User: The target is a calponin-homology domain of Arabidopsis thaliana Fimbrin-3, and the binder is a nanobody.

Target: QSEKGSFVLHINRYLGDDPFLKQFLPLDPDSNDLYELVKDGVLLCKLINIAVPGTIDERAINTKRVLNPWERNENHTLCLNSAKAVGCSVVNIGTQDLAEGRPHLVLGLISQLIKIQL

Starting design: QLQLVESGGGLVQPGGSLRLSCEASGFTFSASPMYWYRQAPGKQRELVAFIDPGGGTSYADSVKGRFTISRDNAKNTVYLQMNSLRPEDTAIYYCVTIGPRDGIIGKYWGKGTPVTVSS

In silico complex, binder last:
């Protein structure tokens, strides 16, 4: 079972009941849908709040159906600031990398968050 | 602790100009993104302009070419220069940032400065 596949299963388990994300979950662990879902920044922000509850004010996350690039950038800014605050290494990750869903950077960040959670 | 104080709003005729200022304190301004939002009566808040810590900017299509966002890290101040103002620019303008307050990462708003464009 691939490392990506195990991260997808973790996300499905812990975020499957999230009021906003449940419409997109479960993800298929064999697909690339993870990299598309991260592009608006909502998934990663919510995963941070799973790892360390109370880190991000949930009201600050832009969760409407269609987000413009600015609203996506706000979500990624929340994500990177919060990931750093909980102890993730984000030195090589920019908001554009997350907006593009760059696989190695996305997986690296998710790996760190899962380790903090567990 | 984190504070954002806008100023420079007022009444102006169509075609006129205003410069809004936002003085920031209680956080590391030079490392923080800064946003201008506006809310017209009966409308939802909308993003107008953005400036990242490195000085990169973006604008809503409705204001592109007329508004300029800038920052002065030495003064902890972000600016919105508004030229060629139109009645549809009438709104309360808010300074916004993303950062920590009491250990919580969130989106934090100033109290706003009203702008009225009317003949």
């Amino acid at each position: 079972q691939s490392e990506k596949g195990s991260f997808v299963l973790h996300i499905n388990r812990y975020l499957g009941d999230d009021p906003f994300l449940k419409q997109f979950l479960p993800l298929d662990p064999d697909s690339n849908d993870l990299y598309e879902l991260v592009k608006d920044g909502v998934l990663l922000c919510k995963l941070i709040n799973i790892a360390v509850p109370g880190t991000i004010d949930e009201r600050a996350i832009n969760t409407k159906r269609v987000l413009n690039p600015w609203e996506r950038n706000e979500n990624h800014t929340l994500c990177l600031n919060s990931a750093k605050a909980v102890g993730c290494s984000v030195v090589n990750i920019g908001t554009q990398d997350l907006a593009e869903g760059r696989p190695h950077l996305v997986l690296g960040l998710i790996s760190q968050l899962i380790k903090i959670q567990l | 602790q984190l504070q954002l104080v806008e100023s420079g709003g007022g009444l102006v005729q169509p075609g006129g100009s205003l410069r809004l200022s936002c003085e920031a304190s209680g956080f590391t301004f030079s490392a923080s993104p800064m946003y201008w939002y506006r809310q017209a009566p009966g409308k939802q808040r909308e993003l107008v302009a953005f400036i990242d810590p490195g000085g990169g900017t973006s604008y809503a299509d409705s204001v592109k070419g007329r508004f300029t966002i800038s920052r002065d890290n030495a003064k902890n101040t972000v600016y919105l220069q508004m030229n060629s103002l139109r009645p549809e620019d009438t709104a309360i303008y808010y300074c916004v940032t993303i950062g920590p307050r009491d250990g919580i990462i969130g989106k934090y708003w100033g109290k706003g400065t009203p702008v009225t464009v009317s003949s």

How does the nanobody sit?

Reply: All structures and binding effects here are computed rather than measured. Numbering is sequential along each chain, not by an antibody scheme.

The nanobody covers a helical surface and a neighbouring loop. Its framework L47 and CDR2 residues F50 and S58 gather around target W70. Target E74 receives a hydrogen bond from framework Y37, a salt bridge from CDR3 K107 and packing from CDR1 Y35, while CDR1 P33 rests on target T77.

Within CDR3, I98 lies across target E74, T77 and L78, and I104 leans on target D57. Binder I105 touches target S82 and forms backbone-to-backbone hydrogen bonds with T55 and D57 in the target's loop. This starting design is the first baseline.

User: Rank S58T/K107L against the baseline: which binds the target more strongly?

Reply: The baseline, by a wide predicted margin. Binder S58 meets target W70 and binder K107 pairs with target E74, but the variant cannot be placed reliably. Leucine cannot form that salt bridge, a plausible cause, though the threonine may also contribute. Neither replacement is kept.

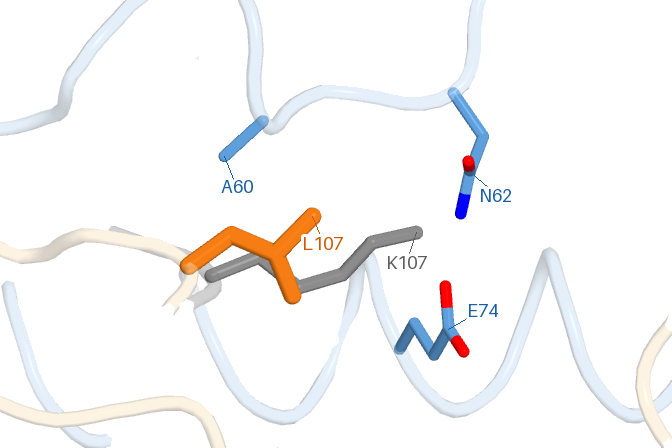
K107L overlaid on the baseline pose near target A60, N62 and E74, with the old side chain gray, the new one orange and target residues blue. These views use one predicted model apiece and draw its polar contacts as dashes; the description keeps to bonds found in a majority of the models.

User: What's the binding verdict on F50Y/Y59N?

Reply: Indifferent: no real change is predicted. In CDR2, position 50 trades packing on target W70 for a hydrogen bond to target N73, and the gain may offset the loss. Binder position 59 only grazes target W70 with either side chain. The baseline stays.

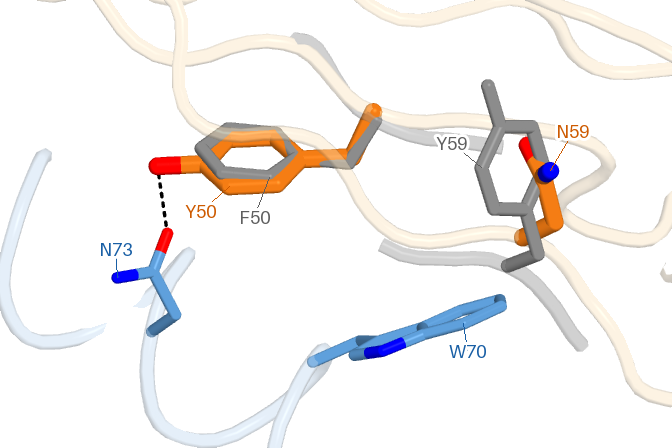
F50Y/Y59N beside target W70 and N73.

User: Is binding lower or higher after G106S?

Reply: Higher, in the prediction. CDR3 G106 only brushes target D57, A60 and L78, whereas serine packs against D57 and hydrogen-bonds to it. A small hydroxyl side chain is a natural partner for aspartate, which may explain the gain in this setting. This design becomes the baseline.

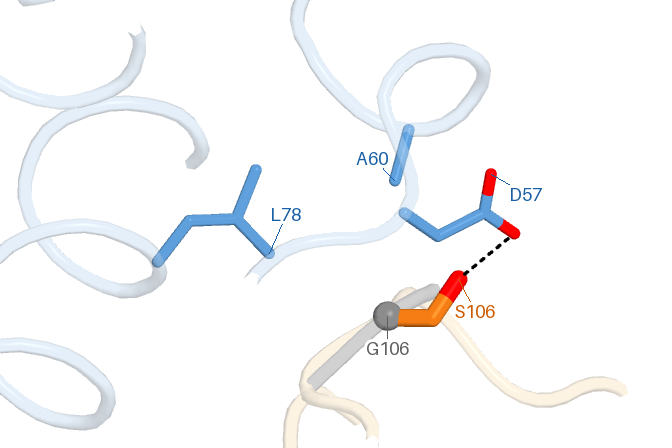
G106S with target D57, A60 and L78.

User: Which binds more strongly, I98K/I105W or the baseline?

Reply: The baseline is predicted to be far stronger, and stays. Binder I98 covers target E74, T77 and L78, while binder I105 holds the target's loop and touches its L78 and S82. The variant has no dependable pose. Burying a lysine's charge where isoleucine packs could be costly, but this pair cannot separate the two replacements.

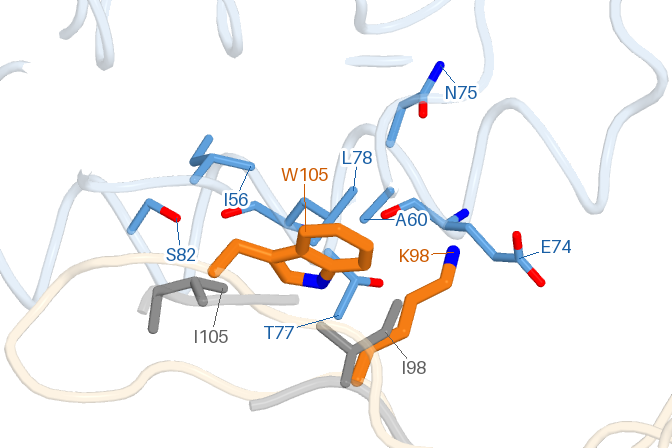
I98K/I105W overlaid on the baseline pose, with target I56, E74, T77, L78 and S82.

User: What's the verdict on I104L/I105K?

Reply: Unfavorable: much weaker predicted binding. These CDR3 isoleucines lie against target D57, L78 and S82, and the variant's contacts are too uncertain to read. Leucine is a conservative replacement, so I suspect the charge introduced near hydrophobic target L78, although neither is tested alone. Both are dropped.

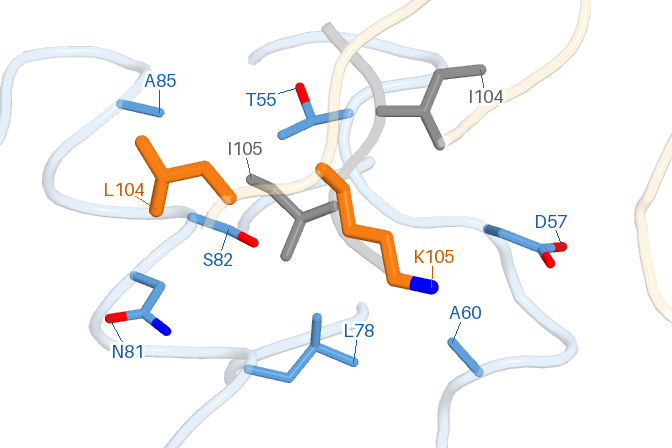
I104L/I105K near target T55, D57, L78 and S82.

User: Does T28D lower or raise binding?

Reply: Neither; computed binding is essentially the same. This CDR1 position makes no lasting contact with the target as threonine or aspartate, so the new charge probably has nothing to act on. The baseline keeps T28.

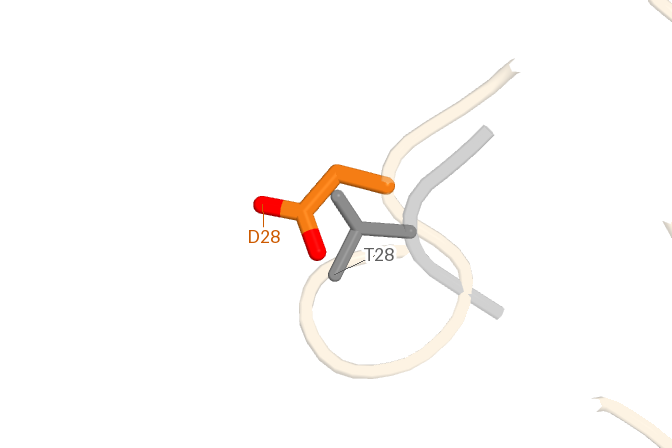
T28D, with no target residue close enough to be drawn.

User: How does P33N/Y35N rank against the baseline?

Reply: The variant appears stronger in the model. In CDR1, P33 packs against target T77 and Y35 against target E74. Afterwards, binder N33 only skims target N73 and T77, and binder N35 hardly reaches target W70. These lighter contacts don't explain the gain, and neither replacement can take sole credit. Both join S106 in the baseline.

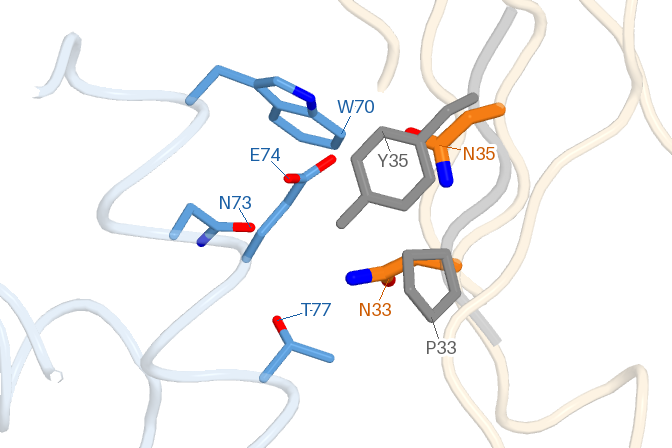
P33N/Y35N with target W70, N73, E74 and T77.

User: What's the binding verdict on I98N/S106Y?

Reply: Unfavorable: binding is expected to be far weaker. Binder I98 spans target E74, T77 and L78, and binder S106 bonds to target D57, but no trustworthy arrangement emerges for the variant. Asparagine offers less hydrophobic surface, and tyrosine may crowd the space serine occupies. Either could be responsible, and the baseline stands.

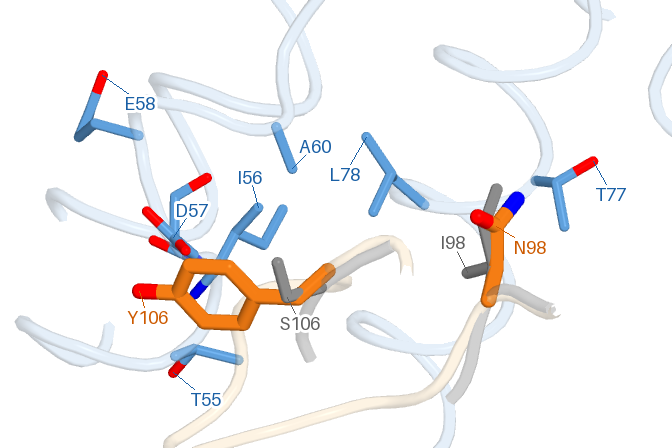
I98N/S106Y overlaid on the baseline pose near target D57, A60, T77 and L78.

User: Is binding lower or higher after N35K/I105K?

Reply: Much lower, by prediction. Binder N35 has only a glancing contact with target W70 to lose, whereas binder I105 pairs with the target's loop and packs against its S82. The variant's placement is unresolved. Both designs containing K105 fare badly, which suggests lysine is unwelcome there, though each carries another replacement. The baseline is unchanged.

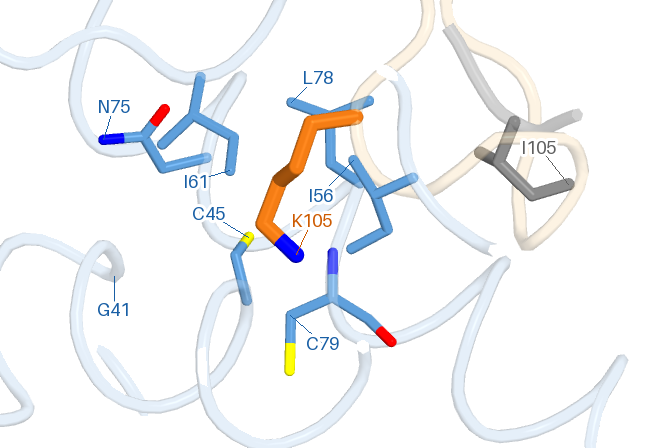
I105K overlaid on the baseline pose, with target I56, I61, L78 and C79.

User: And the verdict on I105Y/S106V?

Reply: Unfavorable: a large predicted loss, so neither is kept. In the baseline, binder I105 bonds through its backbone to target T55 and D57, and binder S106 also bonds to D57. The variant gives no credible pose to compare. Valine removes a hydroxyl and adds branching beside the paired backbone, while tyrosine adds a polar-tipped ring. Either might disturb the fit.

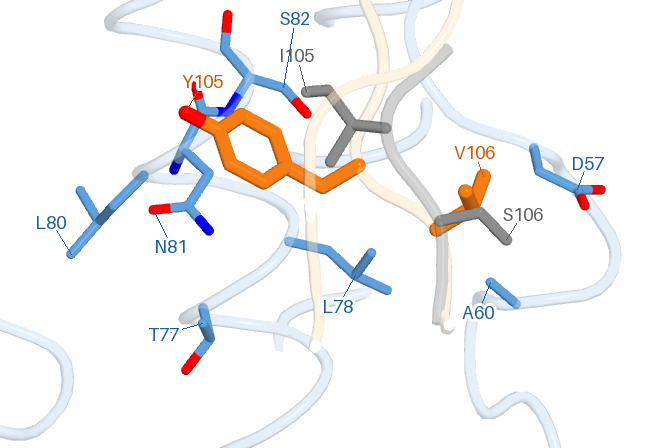
I105Y/S106V overlaid on the baseline pose near target D57, L78, N81 and S82.

User: Rank P100A/I105W against the baseline: which is stronger?

Reply: The variant is predicted to be stronger. Binder W105 keeps the backbone bonds to target T55 and D57, and extends the packing from target S82 to I56, N81 and A85 as well. Binder position 100 has no steady contact before or after. The broad indole, bridging the target's loop and helix, is the likelier source of the gain, though removing proline could also help CDR3 adjust. This also points to K98 as the problem in I98K/I105W. Both A100 and W105 enter the baseline.

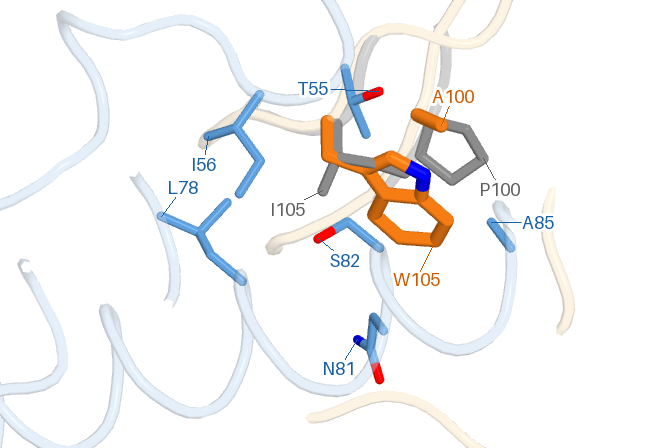
P100A/I105W with target T55, I56, N81, S82 and A85.

User: What's the binding verdict on I98Y?

Reply: Unfavorable: far weaker modelled binding. Isoleucine fits against target E74, T77 and L78, and with tyrosine the nanobody has no well-defined placement. This single replacement shows that binder position 98 is sensitive in its own right, perhaps because a long aromatic side chain cannot fit against the helix. I98 stays.

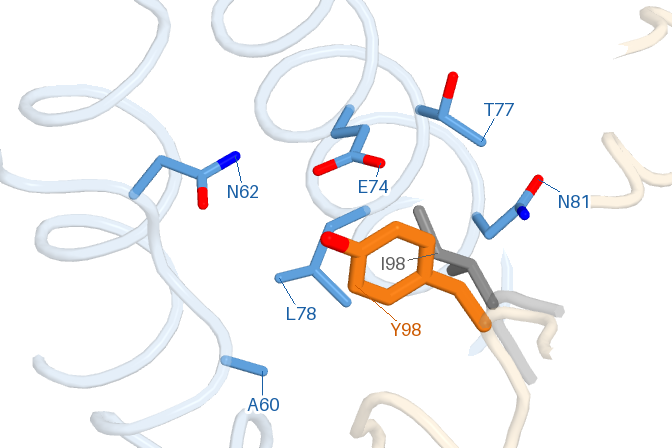
I98Y among target E74, T77, L78 and N81.

User: Is binding lower or higher with S58L/W105L?

Reply: Lower, according to the prediction. Binder position 58 packs against target W70 either way. Binder L105 retains the backbone bonds and contacts with target I56, N81 and S82, but no longer packs on A85. Leucine's shorter reach may account for the loss, although L58 cannot be cleared. The baseline holds.

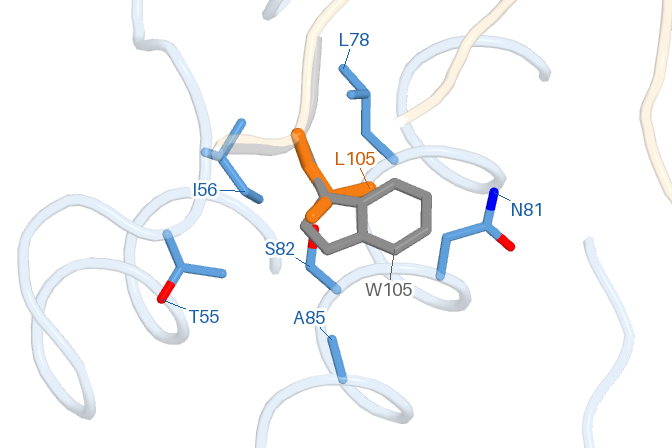
W105L beside target I56, N81, S82 and A85.

User: Which binds more strongly, W105T/K107Y or the baseline?

Reply: The baseline, by a large computed margin, so it remains. The variant's contacts cannot be assigned with confidence. Threonine is probably too small to reproduce tryptophan's packing across target I56, N81, S82 and A85, and tyrosine cannot replace the salt bridge to target E74. How much each matters is unknown.

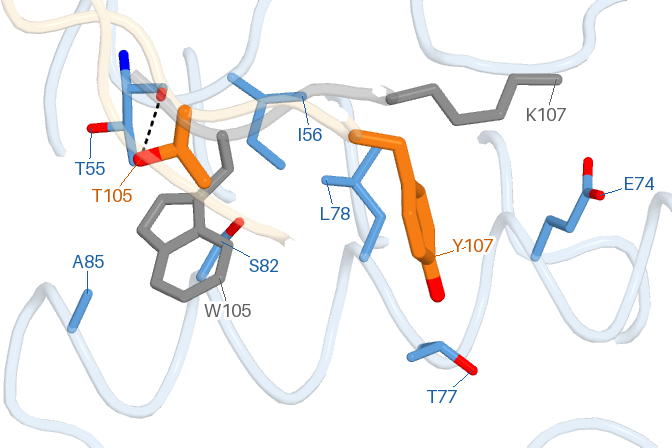
W105T/K107Y with target I56, E74, S82 and A85.

User: What's the verdict on S106G?

Reply: Indifferent: predicted binding hardly changes. Restoring glycine removes the hydrogen bond and packing with target D57, leaving faint contact with target A60 and L78. Binder I98 also stops packing against target E74. The contacts don't explain why this costs so little, given serine's earlier benefit. Perhaps the replacements adopted since make it less necessary. The baseline retains S106.

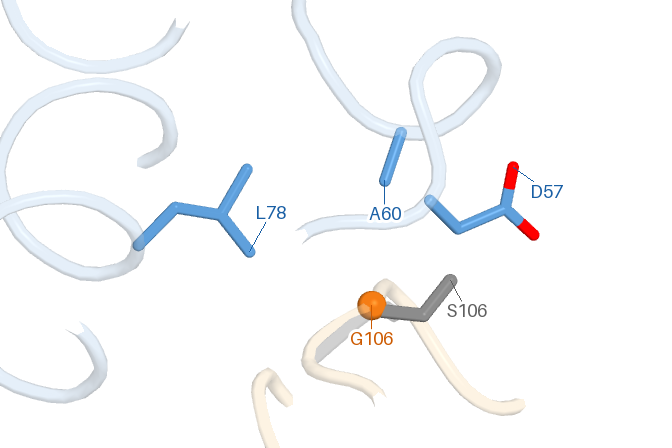
S106G near target D57, A60 and L78.

User: Is binding lower or higher after I98H/S106Y?

Reply: Far lower, as modelled. The baseline has binder I98 on target E74, T77 and L78 and binder S106 on target D57, while the variant lacks a reliable pose. Histidine's polar ring may suit this patch poorly, but Y106 appears in the unfavorable I98N/S106Y design too, so the cause remains ambiguous. Neither is adopted.

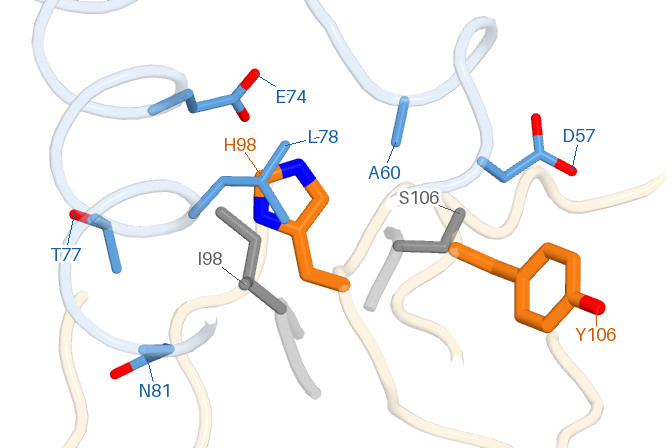
I98H/S106Y with target D57, E74, T77 and L78.

User: Which design is best overall?

Reply: The one carrying P33N/Y35N/P100A/I105W/G106S. It is predicted to bind far more strongly than the starting design, and its interface is modelled with confidence.

Final design: QLQLVESGGGLVQPGGSLRLSCEASGFTFSASNMNWYRQAPGKQRELVAFIDPGGGTSYADSVKGRFTISRDNAKNTVYLQMNSLRPEDTAIYYCVTIGARDGIWSKYWGKGTPVTVSS

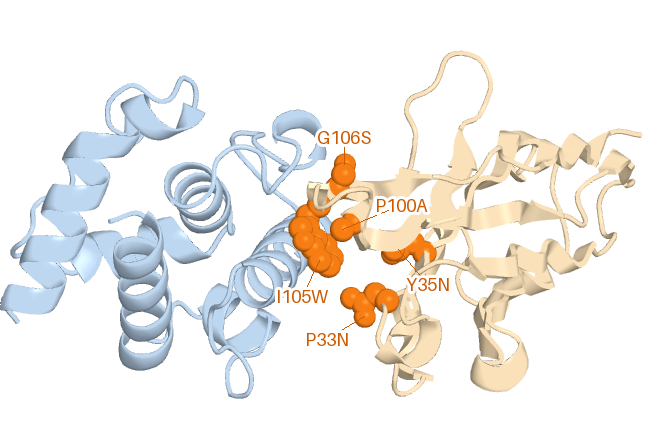
The whole final complex, with the target pale blue, the binder pale orange and side chains that differ from the start as orange spheres.

User: What does this target want from a binder?

Reply: The predictions favor a CDR3 that holds the target's loop and helix together. Binder position 105 pairs its backbone with target T55 and D57, and the best design uses tryptophan there to cover target I56, N81, S82 and A85. Binder position 98 favors compact, hydrophobic isoleucine against target E74, T77 and L78. Beside target D57, binder I104 supplies packing and position 106 favors a small residue: serine adds a hydrogen bond, though glycine does about as well in the final setting.

Along the helix, the favored designs keep binder K107 and Y37 as charged and hydrogen-bonding partners for target E74, with binder L47 and S58 against target W70. Asparagines at binder positions 33 and 35 are favored as a pair, for unclear reasons.

In the binder, the predictions argue against charged, polar or aromatic replacements at 98, lysine or threonine at 105, bulkier side chains at 106 and losing the positive charge at 107. Apart from I98Y, those warnings come from paired replacements, so each is an inference about its position.